Nanobody mutants against Nonlabens ribosomal protein S30

The target is 30S ribosomal protein S30 from Nonlabens: MEVVFNYQHVTGSTELEAYTKEKLQTIFDRYDWVTRADVFFRLENTSSRETGMIANIRLSAPGPRLFAEESHDTFKESVAKAVDQLKTQCEKRKASLIDHA

The starting nanobody, numbered sequentially rather than by an antibody scheme, is: QVQLQESGGGLVQAGGSLRLSCAASGSSEPILIMGWYRQAPGKQREFVAISLLTSTGYAGSVKGRFTISRDNAKNTVYLQMNSLEPEDTAVYYCNVRGALGSYWGQGTQVTVSA

Folding the sequences together gives this model.
């Protein structure tokens, strides 16, 4: 399975990428029809309260791409939350694929 | 583990100035965001200033009076506080954040007397 990272004006790290791949592996292991994940990291542009660290994850699968975006204190937390959202979406897509296969 | 050493607080008369410092050590990852927050007694902690790699931001109540800066070589963030008012009285907290972790200092007291 392919994971592609994009850093929008932020520095990445080997540890963040390893964590993200580990979390995404839980999706790839259960939903083998997911072929690729594109991961985008950026900071929120606001300074009025707290700047969030945004993780946006897009999964390539049969039908429209699945995606989630989360903004939290760290990219690690944002990745964890985005992957949780994607698991819910993958379960729904799985049911749809079974019904139409 | 990341350790934060805050300094520079104290008692000052209205109209005066203080400069806060916060040095971070022990980080195994790059520090991306450094910032200052404050909490007055009986109130919620509020945002004061934030420093990203290429930009800064301020709460409206301090804009024009406070200046955030950082020294990336020392992993240190500063808050220059000018034209202090009694309403600026609070415990000031440093926060530093990397991709993996977010860390808070124990705070330094700033008291502005009329």
């Amino acid at each position: 399975m392919e994971v592609v990272f994009n850093y929008q004006h932020v520095t990445g790290s080997t540890e963040l990428e390893a964590y993200t791949k580990e979390k995404l592996q839980t999706i790839f292991d259960r939903y083998d029809w997911v072929t690729r994940a594109d991961v985008f990291f950026r900071l929120e542009n606001t300074s009025s309260r707290e700047t969030g660290m945004i993780a946006n994850i897009r999964l390539s699968a049969p039908g429209p791409r699945l995606f989630a975006e989360e903004s939290h204190d760290t990219f690690k937390e944002s990745v964890a939350k985005a992957v949780d959202q994607l698991k819910t979406q993958c379960e729904k897509r799985k049911a749809s694929l079974i019904d139409h296969a | 583990q990341v350790q934060l050493q805050e300094s520079g607080g104290g008692l000052v008369q209205a109209g005066g100035s203080l400069r806060l410092s916060c040095a971070a050590s022990g980080s195994s990852e790059p520090i991306l965001i450094m910032g200052w927050y404050r909490q007055a007694p009986g109130k919620q902690r509020e945002f004061v200033a934030i420093s990203l790699l290429t930009s800064t931001g301020y709460a409206g109540s301090v804009k024009g009076r406070f200046t955030i800066s950082r020294d990336n070589a020392k992993n240190t963030v500063y808050l220059q506080m000018n034209s202090l008012e009694p309403e600026d009285t609070a415990v000031y907290y440093c926060n530093v954040r990397g991709a993996l972790g977010s860390y808070w200092g124990q705070g330094t007291q700033v008291t502005v007397s009329a």

Every structure and binding outcome here is predicted, and none is measured.

The first mutant is G98T, in CDR3, where the binder's Gly98 only grazes target Met53 and Thr74. The swap is a predicted gain for binding and becomes the incumbent. Thr98 makes no closer contact, but in CDR1, Glu29 gains a hydrogen bond to target Ser13 while nearing the like-charged Glu15, and Pro30 meets target Thr11. Binder Ile33 loses target Leu43. Threonine is less flexible than glycine, so it may help by steadying the loop.

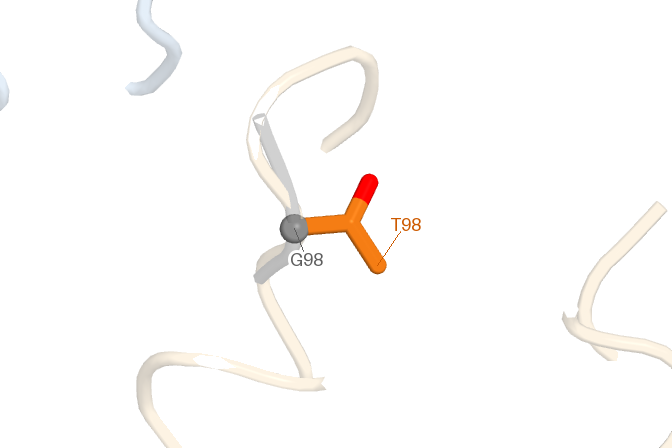
G98T, with no target residue near enough to draw; close-ups show the old side chain in gray, the new in orange and target residues in blue. The close-ups each come from a single predicted structure, whose polar contacts are dashed; the text goes by what most predictions agree on, which may be fewer bonds.

A99L enlarges a CDR3 alanine that rests against target Leu16 and Phe75 and forms backbone hydrogen bonds with Phe75 and Lys76. In the prediction, this binder falls far below the incumbent. No reliable bound arrangement emerges, so there are no new contacts to read. Leucine is probably too big for a spot where the two backbones come so close.

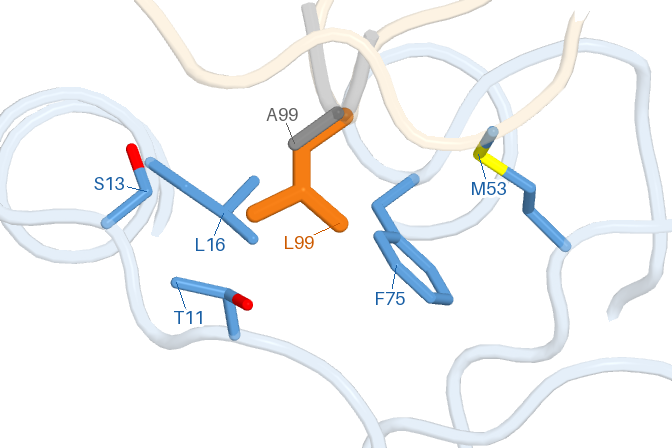
A99L laid onto the incumbent's pose, with target Thr11, Ser13, Leu16, Met53 and Phe75.

G57L adds a side chain in CDR2, where Gly57 brushes target Ser47. When it is modeled, the complex is destabilized. Leu57 merely skims target Thr46, though binder Ile33 recovers its contact with Leu43. This polar target loop offers a leucine little to bury itself against, and the binder may also miss glycine's backbone freedom.

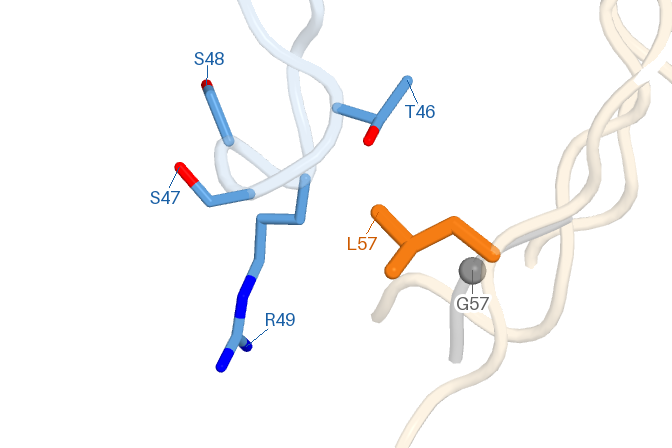
G57L beside target Thr46, Ser47, Ser48 and Arg49.

I33T/S102T changes CDR1's Ile33, which lies against target Thr51 and Met53, and CDR3's Ser102, which just reaches target Thr74. The likely effect is that binding gets neither stronger nor weaker, and the incumbent stays. Thr33 keeps only a faint touch on Met53, and Thr102 grazes Asp73 and Thr74. Binder Tyr37 and Phe47 gain contacts with target Glu50, as does Leu52 with Leu43, which may offset the lost packing.

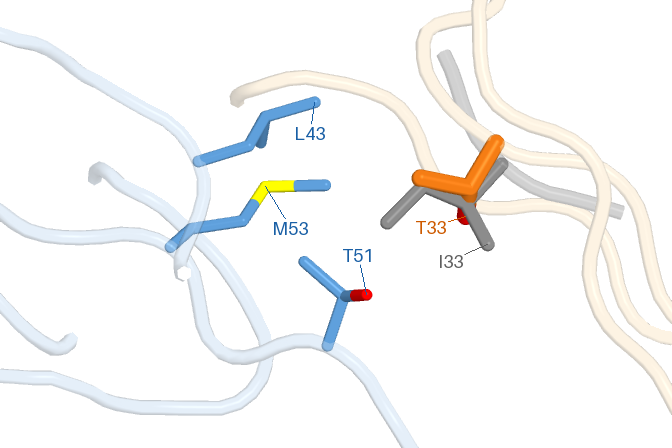
I33T with target Leu43, Thr51 and Met53.

E29H/S102Q replaces the binder's Glu29, hydrogen-bonded to target Ser13 and close to Glu15, along with the lightly engaged Ser102. The pair is a predicted loss for binding. His29 leans on Glu15 and hydrogen-bonds to it, while Gln102 hardly meets Asp73 and Thr74. Binder Ile33 regains target Leu43, but Ala99 loses Leu16. That slip could outweigh the relief of charge repulsion, though neither swap can be blamed individually.

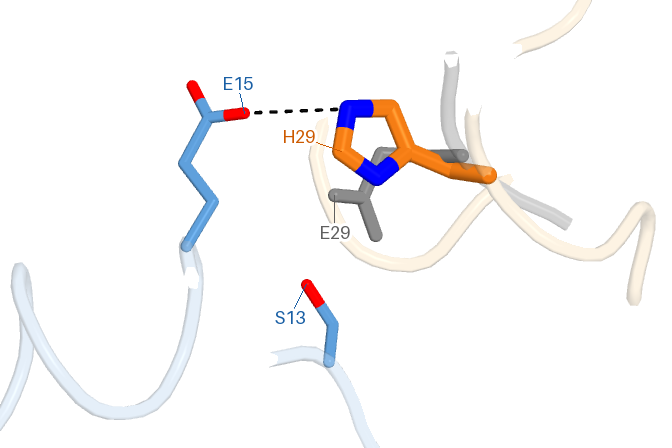
E29H with target Ser13 and Glu15.

E29L/L100F changes the same glutamate together with CDR3's Leu100, which sits against target Glu15, Leu16 and Lys76. The modeled binder outperforms the incumbent and takes its place. Leu29 rests on Glu15, and Phe100 keeps the leucine's partners while adding Tyr19. Binder Pro30 picks up target Ser13, and Ile33 and Leu52 pick up Leu43, while Arg97 loses its packing against Asp73. Removing a repulsive charge and covering more helical surface with a ring are both plausible benefits, but their shares are unknown.

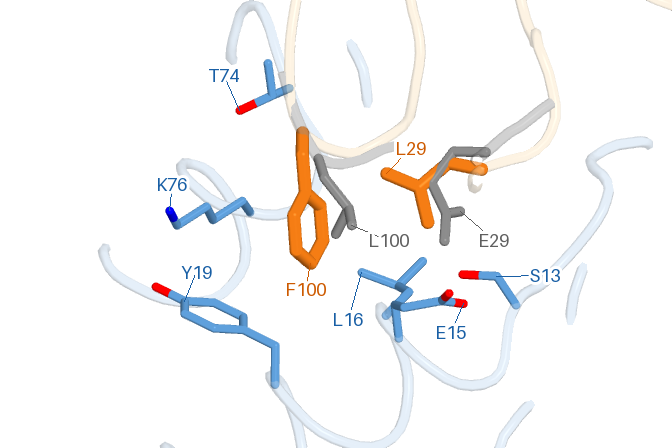
E29L/L100F with target Ser13, Glu15, Leu16, Tyr19, Thr74 and Lys76.

A99N puts a polar side chain on the binder alanine that touches target Leu16 and pairs with the backbone of Phe75 and Lys76. When it is modeled, the complex is severely destabilized, and no trustworthy placement of the binder is found. Since both a polar and a nonpolar replacement fare badly, size is the likeliest shared problem.

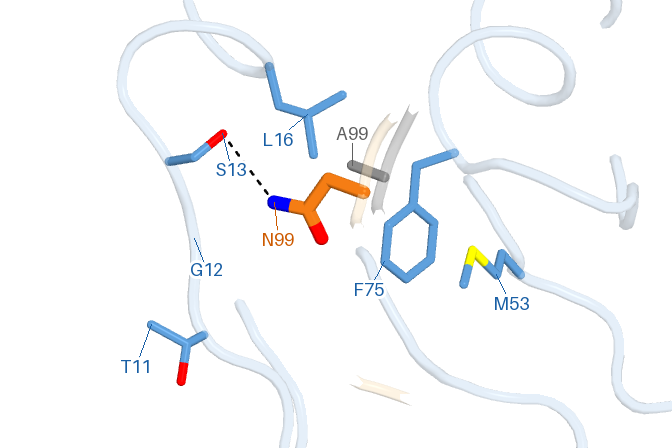
A99N with target Thr11, Gly12, Ser13, Leu16, Met53 and Phe75.

T54H/R97K alters CDR2's Thr54, in glancing contact with target His9, and CDR3's Arg97, which lies on target Met53 and hydrogen-bonds to the backbone of Thr51 and Asp73. Binding is expected to get weaker. His54 settles against His9, but Lys97 loses the hydrogen bonds and only grazes Met53 and Asp73. Lysine cannot bridge separate backbone groups as readily as arginine, although this mutant does not separate that change from the histidine's effect.

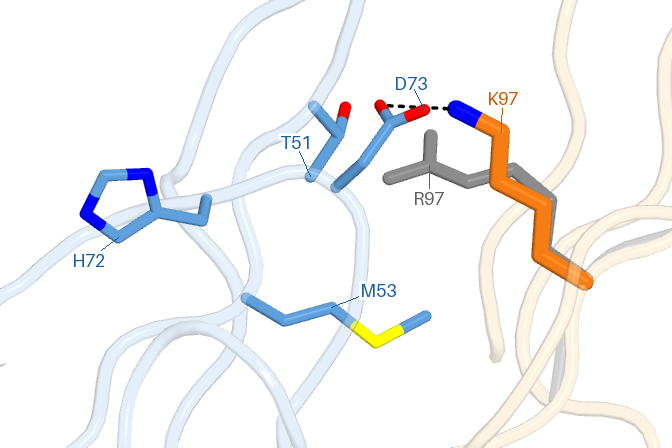
R97K with target Thr51, Met53, His72 and Asp73.

I50Q changes a CDR2 isoleucine that scarcely reaches target Thr51. The swap is a predicted gain for binding and is carried forward. Gln50 hydrogen-bonds to the backbone of target Arg49 and Thr51, makes a further hydrogen bond to Thr51, and lies along Glu50. Framework residues Tyr37 and Phe47 also close on Glu50, the tyrosine with a hydrogen bond, while binder Leu53 lets go of target His9. An amide can both donate and accept hydrogen bonds, which appears to suit this loop's exposed polar groups.

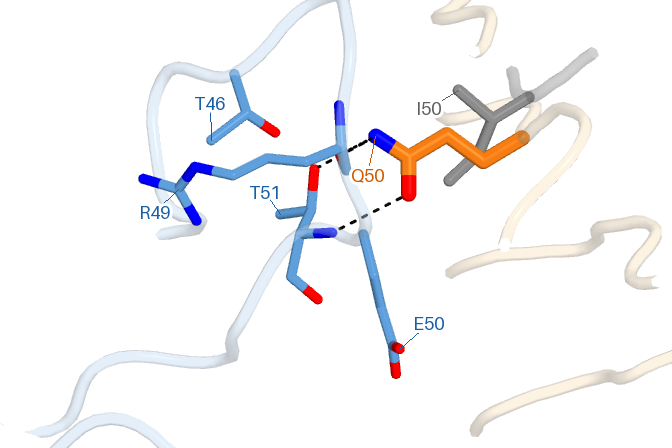
I50Q with target Thr46, Arg49, Glu50 and Thr51.

T54L revisits binder Thr54, which in the new incumbent has no lasting contact with the target. The mutant is predicted to perform like the incumbent and is not kept. Leu54 finds no steady partner either, so the added hydrophobic surface probably goes unused.

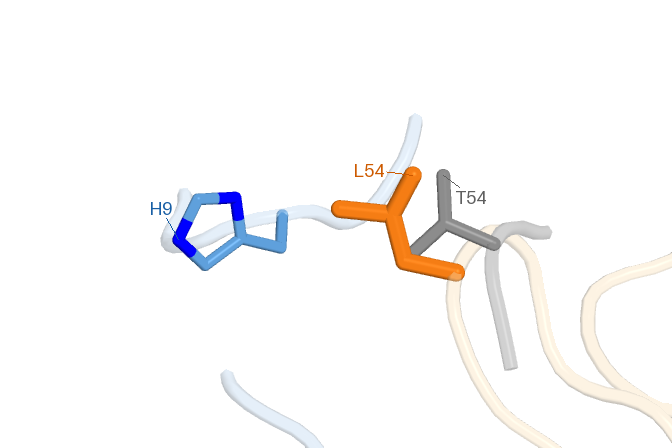
T54L with target His9.

L52M swaps the CDR2 leucine that sits against target Leu43. When it is modeled, the stability of the complex is essentially unaffected, and leucine stays. Met52 holds on to Leu43 and also reaches Thr51. Either nonpolar side chain seems able to cover this patch, and the extra contact brings no clear benefit.

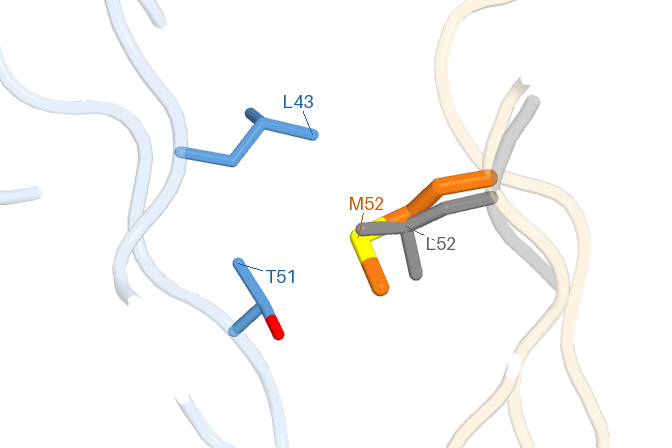
L52M with target Leu43 and Thr51.

L29E/A99L changes binder Leu29, resting on target Glu15, and Ala99, with its close fit to Leu16 and backbone bonds to Phe75 and Lys76. The likely effect is that binding gets much weaker. Glu29 again faces the negative Glu15. Leu99 lies along target Val10 through Ser13 and against Phe75, without the backbone bonds. Binder Leu32 loses Met53 and Phe75, and Leu52 loses Leu43. Given the earlier result for A99L alone, the leucine is the main suspect, apparently prying the interface out of position.

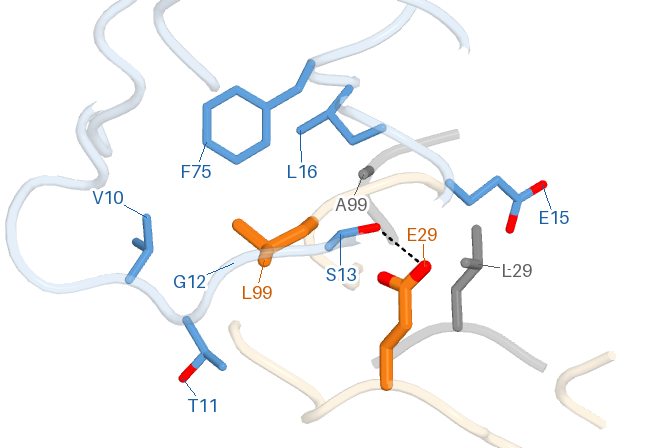
L29E/A99L with target Val10, Thr11, Gly12, Ser13, Glu15, Leu16 and Phe75.

R97K now comes alone, replacing the binder arginine that lies against target Asp73 and bonds to the backbone of Thr51 and Asp73. It is predicted to be binding-neutral, and arginine is retained. Lys97 forms a salt bridge with target Glu50 and contacts Met53, while binder Gln50 stops packing against Glu50. The salt bridge may compensate for the lost hydrogen bonds. It was absent in T54H/R97K, which predates Gln50, so that mutant's loss could reflect either its background or His54.

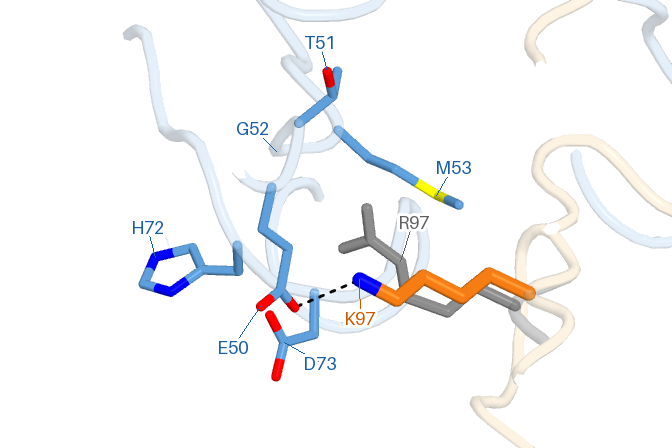
R97K with target Glu50, Thr51, Gly52, Met53, His72 and Asp73.

L29F puts a ring in place of the CDR1 leucine lying on target Glu15. In the prediction, the binder performs like the incumbent, which stays. Phe29 touches the same glutamate and gains no other partner. Both residues avoid a charge clash, and extra bulk seems to add nothing.

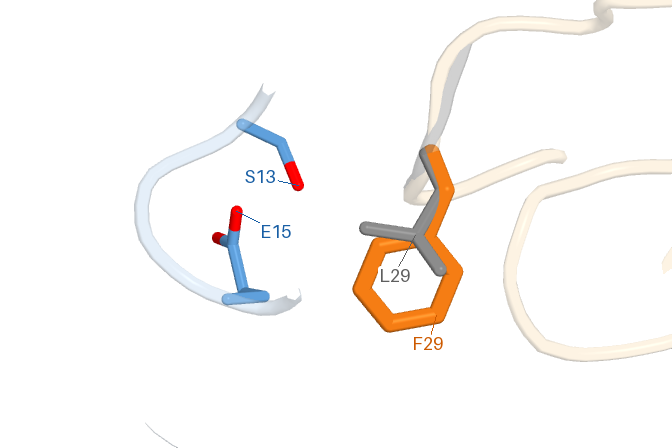
L29F with target Ser13 and Glu15.

L32I/T98G changes CDR1's Leu32, nestled against target Met53 and Phe75, and Thr98, which only brushes target Met53 and Thr74. When the pair is modeled, the complex is destabilized. Ile32 keeps both partners and adds Leu43, Gly98 remains marginal, and binder Pro30 loses target Thr11. That contact arrived with G98T, so undoing the earlier gain is a reasonable explanation, though the isoleucine's own effect is unresolved.

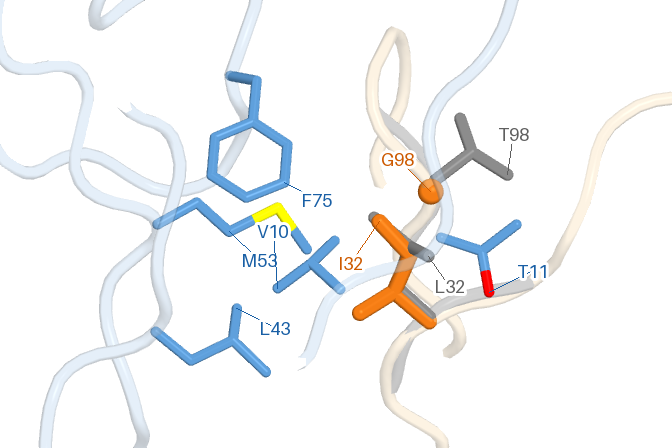
L32I/T98G with target Val10, Thr11, Leu43, Met53 and Phe75.

T98V trades the hydroxyl of binder Thr98 for a methyl group, at a position still only skimming target Met53 and Thr74. Binding is expected to get weaker. Val98 makes the same faint contacts, and binder Gln50 loses its packing against target Glu50. Valine has threonine's branched shape, so stiffness alone cannot account for the preference. The hydroxyl may help organize the loop, but the contacts do not settle this.

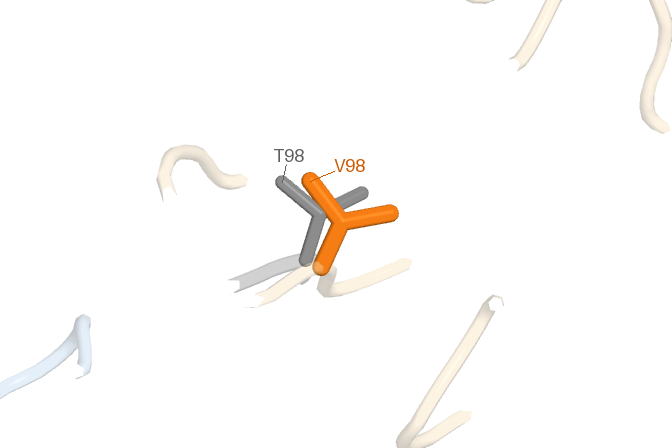
T98V, with no target residue near enough to draw.

Q50L removes the binder amide that hydrogen-bonds to target Arg49 and Thr51 and lies along Glu50. The swap is a predicted loss for binding. Leu50 makes only passing contact with Thr46 and Thr51, and binder Phe47 loses target Glu50. Leucine and isoleucine both trail glutamine here, which points to hydrogen bonding as the advantage.

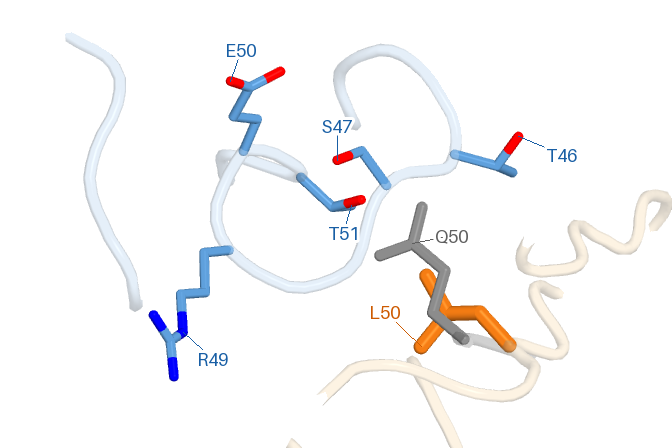
Q50L with target Thr46, Ser47, Arg49, Glu50 and Thr51.

Y58F removes the hydroxyl from CDR2's Tyr58, whose backbone hydrogen-bonds to that of target Ser47. The modeled binder is on a par with the incumbent, and the swap is not adopted. Phe58 keeps the same bond, as would be expected of an interaction made by the main chain.

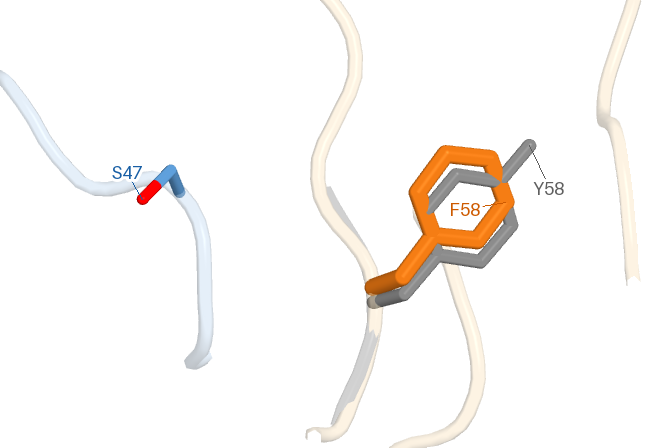
Y58F with target Ser47.

The best design carries E29L/I50Q/G98T/L100F. It is predicted to bind far better than the starting nanobody, with a confidently modeled interface.

Its sequence is: QVQLQESGGGLVQAGGSLRLSCAASGSSLPILIMGWYRQAPGKQREFVAQSLLTSTGYAGSVKGRFTISRDNAKNTVYLQMNSLEPEDTAVYYCNVRTAFGSYWGQGTQVTVSA

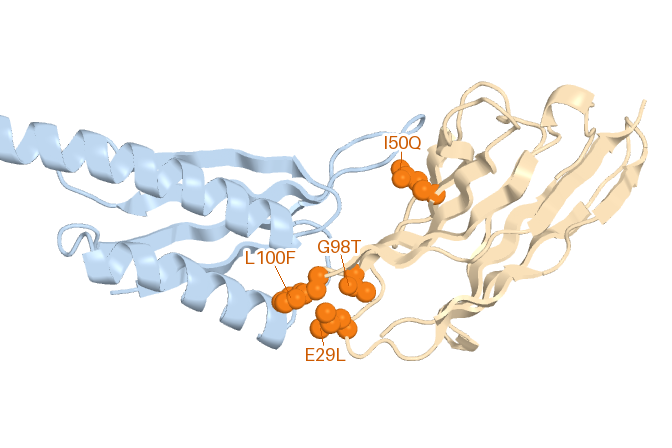
The final complex, with the target in pale blue, the binder in pale orange and side chains that differ from the start as orange spheres.

The predictions favor a binder that holds this target in two complementary ways. One is a close fit around target Leu16 and Phe75. Binder position 99 should stay as small as alanine, allowing backbone pairing with Phe75 and Lys76, since leucine and asparagine there accompany the largest predicted losses. Beside it, the favored combination is Phe100, reaching target Tyr19, with leucine or phenylalanine at 29 against Glu15. Threonine at 98 is preferred over glycine and valine despite little direct contact. Nonpolar binder residues 32, 33 and 52 cover target Leu43, Met53 and Phe75, with some latitude at 33 and 52.

The other hold is polar, on the target loop from Ser47 to Thr51. The predictions favor glutamine at binder position 50, supported by framework Tyr37 and Phe47 against target Glu50 and by the backbone of residue 58. Alongside Gln50, either arginine or lysine serves at 97. The changes to avoid are added bulk at 99, an aliphatic residue at 50, leucine at 57 and probably a negative charge facing target Glu15.